Designing a small binder for a Heliobacteriaceae methyltransferase

The surface this binder covers on its target, a methyltransferase from Heliobacteriaceae, is a broad stretch of strands with helices and loops around them. The binder is a 67-residue miniprotein with two strands and two helices. Every structure and outcome here comes from computation, and none from experiment.

The target: MIFADWLPDAYRVLKPGGALYCYTRWDVYPQWHQRIAQLFTVKNCIIWSKNGGGMGDLRGQYSPSHEFLIFTTKGRHILNGKRISDVWPVARDAAAHHVHPTQKPVKLAETIIAKSSNPGDTVLIPFCGSGSDCVAAKKLGRRFIAFDVEQRYIDAAIKRVELVA

The starting binder: MKIKRFSNEDIKNKDIKKLIKKLLKSFEKQFEEAKKEAKKKGKKLTLEEFRKKYPGGRFYLIKIDED

Structure prediction before any mutation:
């Protein structure tokens, strides 16, 4: 599985007690689960409930209304604050979906960062786009490392992060 | 193709640099394959179009060791 060959490197860079959160669709979940479980402890298959159906196969499929977020850990990981369900109802951003069909609502990243890290902890944010998740991390007092392939996204993300006190 | 990284020079941990490099290389490989497929259909695929649909950034690492 070429797209999962980074899992050992990810495990290595995590502190003891760190976590990996990985999005997947239901139809790819078995392969992700199998590969991740070789190194990490799988704690939950979190359900991102999108609060409304997507397109999919209009005649041969029920309207797709969720994705999975695999919560996994390196050793003992303690979640912060009130214990919440592993079913997360977060509406898709209709405007963002129209322009960026794979973009995830920042609320998901905010929940992940708040529940799984403490102020001063460092989060890796791959392919960060214009930096919404980076802003969320900074507002929560976390450090982050982020990257993207488009310079205009990097420039925009830097400017937005700099505006956060 | 131009690929830009967000502030790679401040990273002290060589393993984090290696991870980022591997993730970017995976993106490049998938983009090249997608361009070949588009060309077979008489279409030109831009980096922006591919990046918008690329499933990368579909994960977070929480509590990484910067040192």
């Amino acid at each position: 599985m070429i797209f999962a060959d980074w899992l050992p490197d990810a495990y290595r860079v995590l502190k003891p007690g760190g976590a990996l959160y990985c999005y997947t669709r239901w139809d790819v979940y078995p392969q992700w689960h199998q590969r991740i479980a070789q190194l990490f402890t799988v704690k939950n298959c979190i359900i991102w409930s999108k609060n409304g159906g997507g397109m999919g196969d209009l005649r041969g499929q029920y309207s797709p209304s969720h994705e999975f977020l695999i919560f996994t850990t390196k050793g003992r990981h303690i979640l912060n604050g009130k214990r919440i369900s592993d079913v997360w109802p977060v509406a898709r951003d209709a405007a963002a979906h129209h322009v960026h069909p794979t973009q995830k609502p920042v609320k998901l990243a905010e929940t992940i960062i708040a529940k799984s890290s403490n102020p001063g902890d460092t989060v890796l944010i791959p392919f960060c786009g214009s930096g919404s998740d980076c802003v969320a991390a900074k507002k929560l007092g976390r450090r982050f490392i982020a990257f993207d392939v488009e310079q205009r996204y990097i420039d925009a993300a830097i400017k937005r992060v700099e505006l956060v006190a | 193709m131009k690929i830009k990284r967000f502030s790679n020079e401040d990273i002290k941990n060589k393993d984090i640099k290696k991870l980022i490099k591997k993730l970017l290389k995976s993106f490049e490989k998938q983009f090249e394959e997608a361009k070949k497929e588009a060309k077979k259909k008489g279409k030109k695929l831009t980096l922006e179009e591919f990046r918008k649909k690329y499933p990368g950034g579909r994960f977070y690492l929480i509590k990484i060791d910067e040192d």

Substitutions are always in the binder. Each mutant is made from the best design so far and compared with it.

Does K4Y/E9I/Q30A bind the target more tightly than the starting design? Yes, the prediction is tighter binding. In the binder's first strand, K4 touches only target Q151, whereas tyrosine spreads over V149, E150, Q151 and I154 and makes a backbone hydrogen bond with D148. The binder's loop residue 9, previously without a steady partner, now lies against target T122, R143 and I145, and its A30 rests on target F3. Added nonpolar contact plausibly helps, though the credit cannot be divided. All three substitutions carry forward.

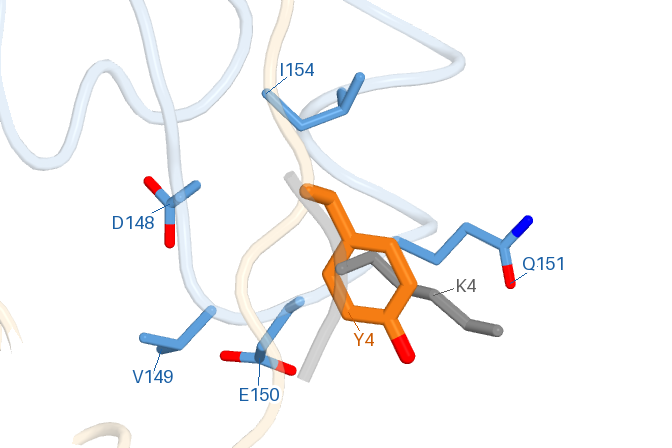
K4Y beside target D148, V149, E150, Q151 and I154, with the old side chain gray, the new one orange and target residues blue. Dashes in these pictures mark polar contacts in a single prediction; some don't hold up in repeat predictions, and the text doesn't count them.

Is Y4V/E33M/I62N/K63V a better binder? No, it is predicted to be poorer. In the binder's second strand, I62 sits among target A19, Y21, I112, S116, S117 and V123. Asparagine keeps the backbone bond but loses side-chain contact with the first three, and its polar amide probably suits this greasy site badly. Binder V4 also gives up target V149 and E150.

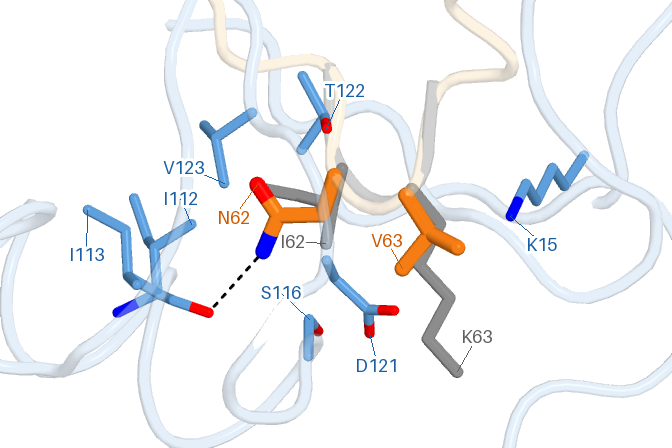
I62N and K63V with target K15, I112, S116, D121 and V123.

Would Y4K/F6L/G57L/I64D make the complex more or less stable? About equally stable, by prediction. Binder K4 covers less than tyrosine but keeps the backbone bond, and L6 retains target F144, A157 and I158. In the binder's loops, L57 reaches target W6, L20 and C22, while D64 trades L124 for a salt bridge with R143. Gains may offset losses.

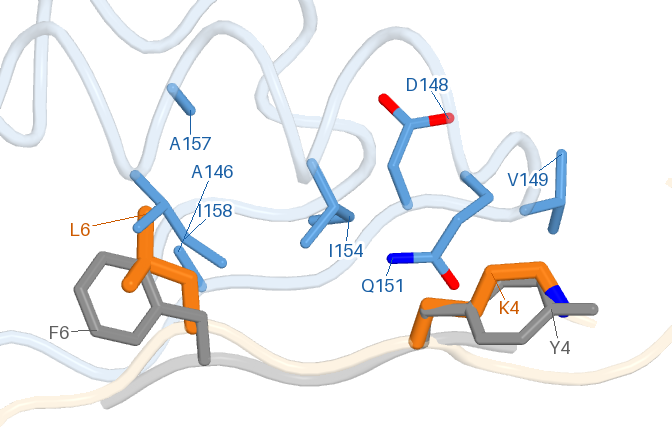
F6L and Y4K with target A146, D148, Q151, I154, A157 and I158.

Does M1K/K22R/L23Q/L61F tighten binding? No, it is expected to loosen it. Binder residue 1 loses target V149, and Q23 in the first helix puts a polar group against target W6 and F147. In the second strand, F61 gains target W6 and P126 but loses L14. Misplaced polarity or an ill-fitting ring could be responsible.

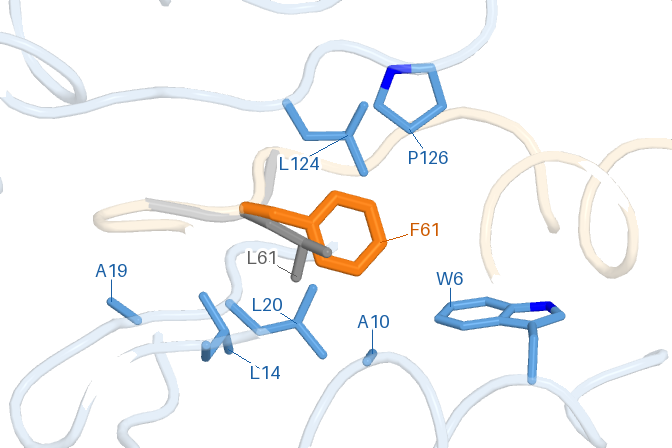
L61F among target W6, A10, L14, L20, L124 and P126.

Is N8L/K52F/E66P an improvement? No, the two are predicted to be on par. Binder L8 exchanges asparagine's hydrogen bonds to target F144 for contact with K138, and P66 drops the salt bridge to target R143. Meanwhile F52, in the binder's second helix, meets target H100 and Y153, perhaps compensating.

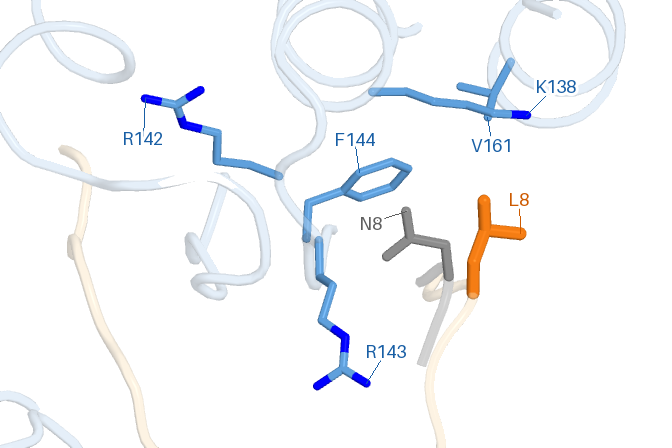
N8L near target K138, R143 and F144.

What happens to the stability of the complex with K22V/G56N/F59W/D65A? It stays about the same in the prediction. Binder W59 touches the same target residues as phenylalanine: W6, L20, C22 and P126. Binder V22 loses the salt bridge to target D9, but binder K18 forms one instead, which may cover the loss.

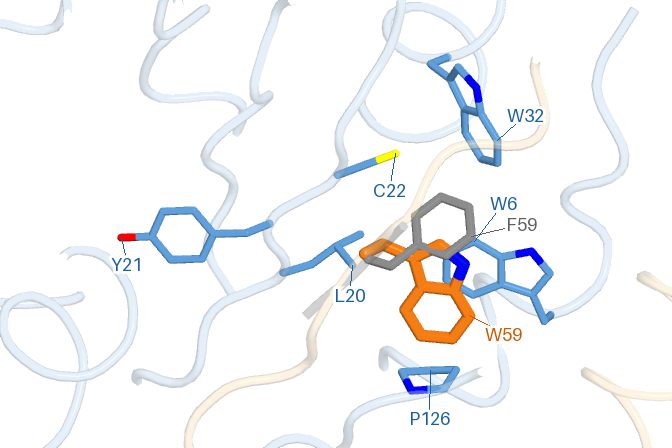
F59W with target W6, L20, C22 and P126.

Does F6L/K29I/E48S/Y60F bind more tightly? No, just as tightly, as modelled. Without its hydroxyl, binder residue 60 loses a hydrogen bond to target D133, yet the ring stays against Y23, I112 and I125, suggesting that the ring matters more. Binder S48 turns a salt bridge with target R152 into a hydrogen bond.

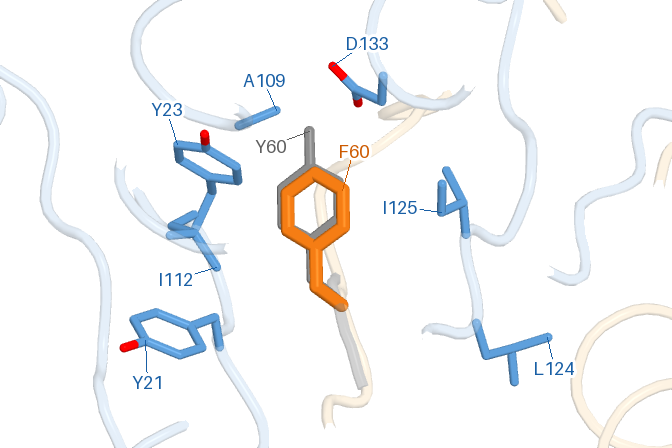
Y60F with target Y23, I112, I125 and D133.

Is the Y4H/Y54N/G56H version the better binder? No, the prediction puts them level. Binder H4 keeps tyrosine's partners and adds a hydrogen bond to target Q151, so a smaller, more polar ring seems acceptable. In the loop before the binder's second strand, N54 has no steady contact and H56 finds target W32.

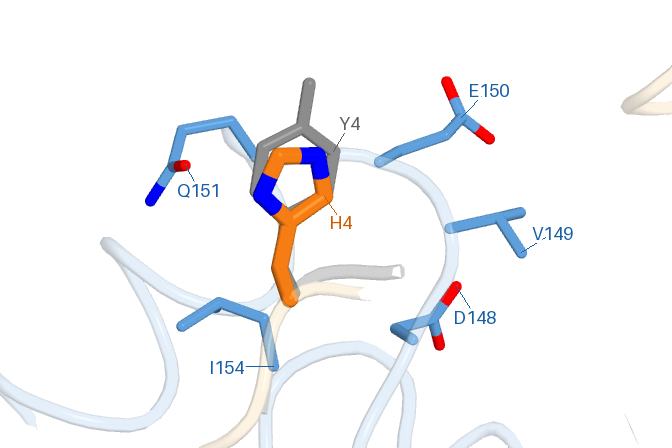
Y4H beside target D148, V149, E150, Q151 and I154.

With F6L/E48S/G57F/R58Q, is the complex more or less stable? More stable, according to the prediction. In that same binder loop, glycine 57 only grazes target F127, while phenylalanine settles against it. Binder Q58 gives up arginine's salt bridge to target D133 but hydrogen bonds to Q103 and K104, and removes a positive charge from beside that lysine. F6L and E48S have already appeared together without a gain, so the loop pair is the likelier cause, though neither is tested alone. All four carry forward.

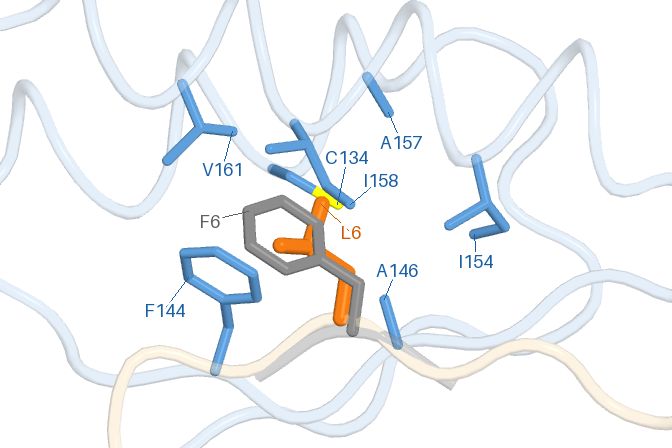
F6L with target F144, A146, I154, A157 and I158.

Does S26T/K29P/F57W strengthen binding? No, predicted binding weakens. Binder W57 keeps target F127 and adds F3, but binder residues 26 and 29 lose their hydrogen bond and salt bridge to target D5. Proline, which lacks a backbone NH, may also disturb the binder's first helix.

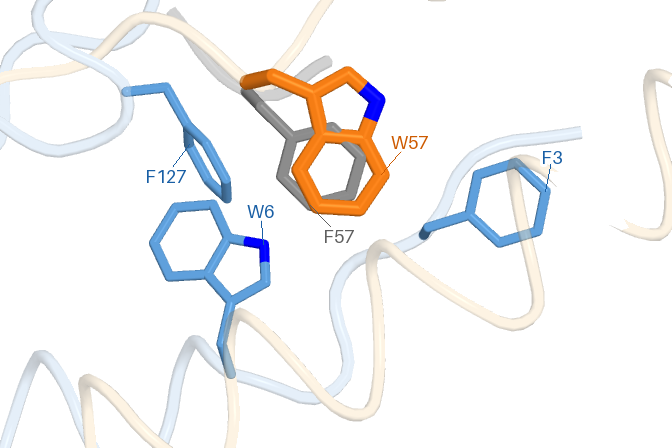
F57W with target F3, W6 and F127.

Does I11R/A30L/P55L/D65K make a better binder? No, a poorer one is predicted. Binder R11 sets a charged side chain against nonpolar target I145, and L55 loses proline's contact with target R25. Near the binder's end, K65 gains contacts along target R12 to L14 but approaches the like-charged K74. Either new charge might be costly.

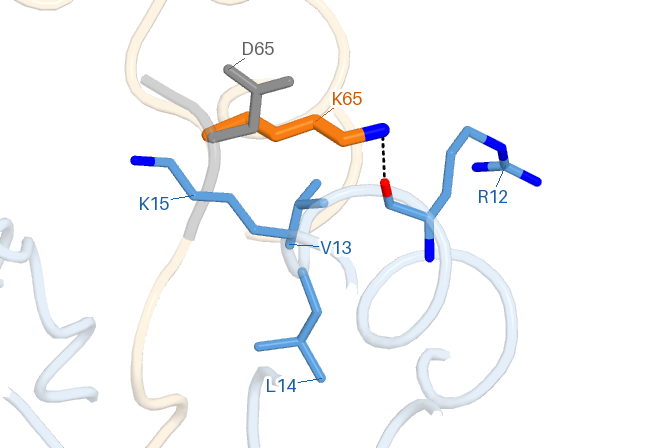
D65K with target R12, V13, L14 and K15.

Would K22Q/E33F/F59M stabilize the complex? No, its computed stability is about equal. Binder M59 holds target W6 and P126 while releasing L20 and C22, and F33 adds target M1. Binder K18 again takes over the salt bridge to target D9. An aromatic ring at 59 appears optional.

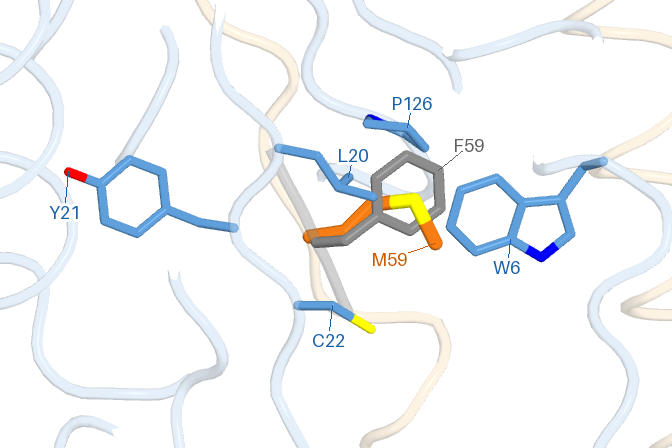
F59M with target W6, L20, C22 and P126.

Does D15E/L23I/K53R hold the target more tightly? No, about as tightly in the prediction. Binder I23 keeps target W6, F127 and F147, as befits a swap between similar hydrophobic residues. Binder E15 forms a salt bridge with target R12 but nears the negative D9, so the effects may cancel.

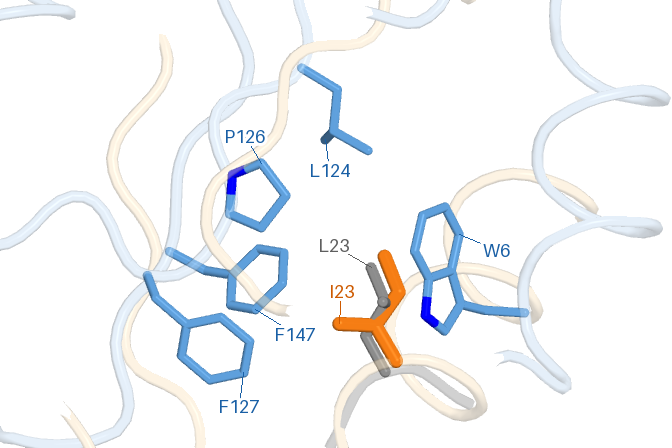
L23I with target W6, F127 and F147.

Is K29F/Y54F/P55W/I62Y better at binding? No, it is expected to be worse. Binder Y62 reaches target I113 but loses side-chain contact with A19 and S117, perhaps being too bulky for isoleucine's place. Binder F29 also loses the salt bridge to target D5, and F54 loses a hydrogen bond to the backbone of target F3.

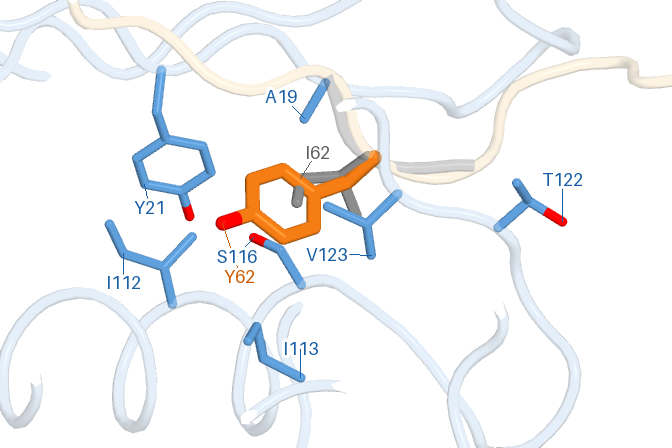
I62Y with target A19, Y21, I112, I113, S116 and V123.

Is the complex more or less stable with L6K/E33K/F59Y? It is predicted to be less stable. Binder K6 brings a charge to nonpolar target F144 and I158 and loses A157, while Y59 trades target L20 for W32. Since tryptophan and methionine seem tolerated at 59, the lysine is the stronger suspect, though tyrosine's hydroxyl could contribute.

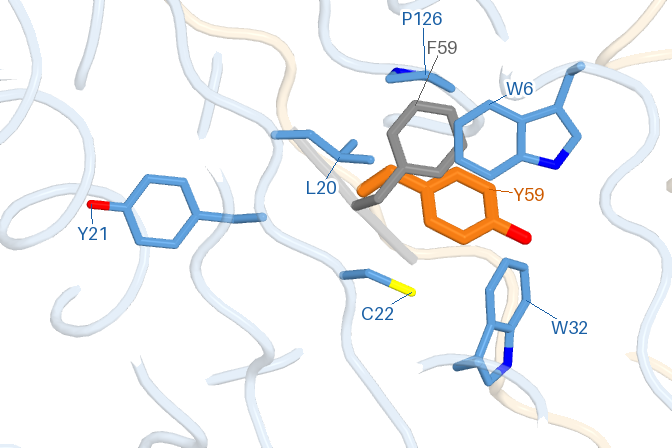
F59Y with target W6, L20, C22, W32 and P126.

Does Y4F/K22G/L61M/K63V bind more tightly? No, less tightly, as predicted. Binder F4 preserves tyrosine's contacts, but M61 loses target L14 and L20. Binder G22 abandons target D5, W6 and D9 and may loosen its own helix. K63V, which trades target G18 for K15 and S117, appears in an earlier poorer mutant too and cannot be cleared.

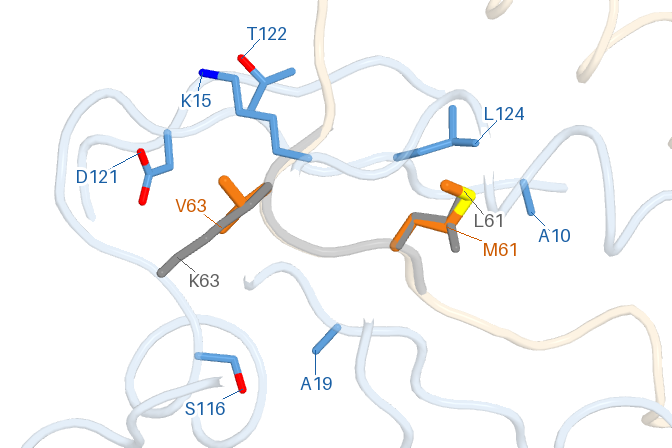
L61M and K63V with target A10, K15, D121, T122 and L124.

The best design overall carries K4Y/F6L/E9I/Q30A/E48S/G57F/R58Q. It is predicted to bind better than the start, with a confidently modelled interface.

Its sequence: MKIYRLSNIDIKNKDIKKLIKKLLKSFEKAFEEAKKEAKKKGKKLTLSEFRKKYPGFQFYLIKIDED

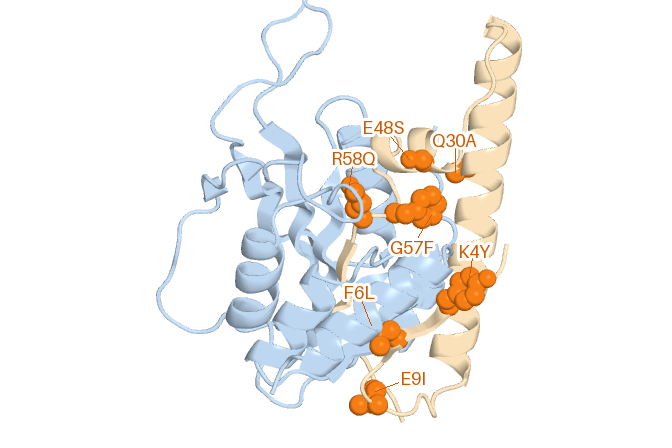
The final complex, with the target pale blue, the binder pale orange and side chains that differ from the start as orange spheres.

The predictions favor a binder that pairs both its strands with the target's backbone and fills the neighboring nonpolar sites. In the second strand, that means a sizable hydrophobic residue at 59, an aromatic ring at 60, leucine at 61 against target L14 and L20, and isoleucine at 62 between target Y21 and I112. In the first strand, position 4 accepts several side chains, while 6 suits leucine or phenylalanine against target F144 and I158. The favored design also has isoleucine at binder positions 9 and 11 by target I145, an aliphatic residue at 23 by target W6 and F147, and F57 with Q58 facing target F127, Q103 and K104.

Because substitutions come in groups, the cautions are inferences. The predictions lean against charged or polar side chains at binder positions 6, 11, 23 and 62, reshaping 61 or 62, valine at 63, proline or glycine inside the first helix, and losing the lysine at 29 once it pairs with target D5.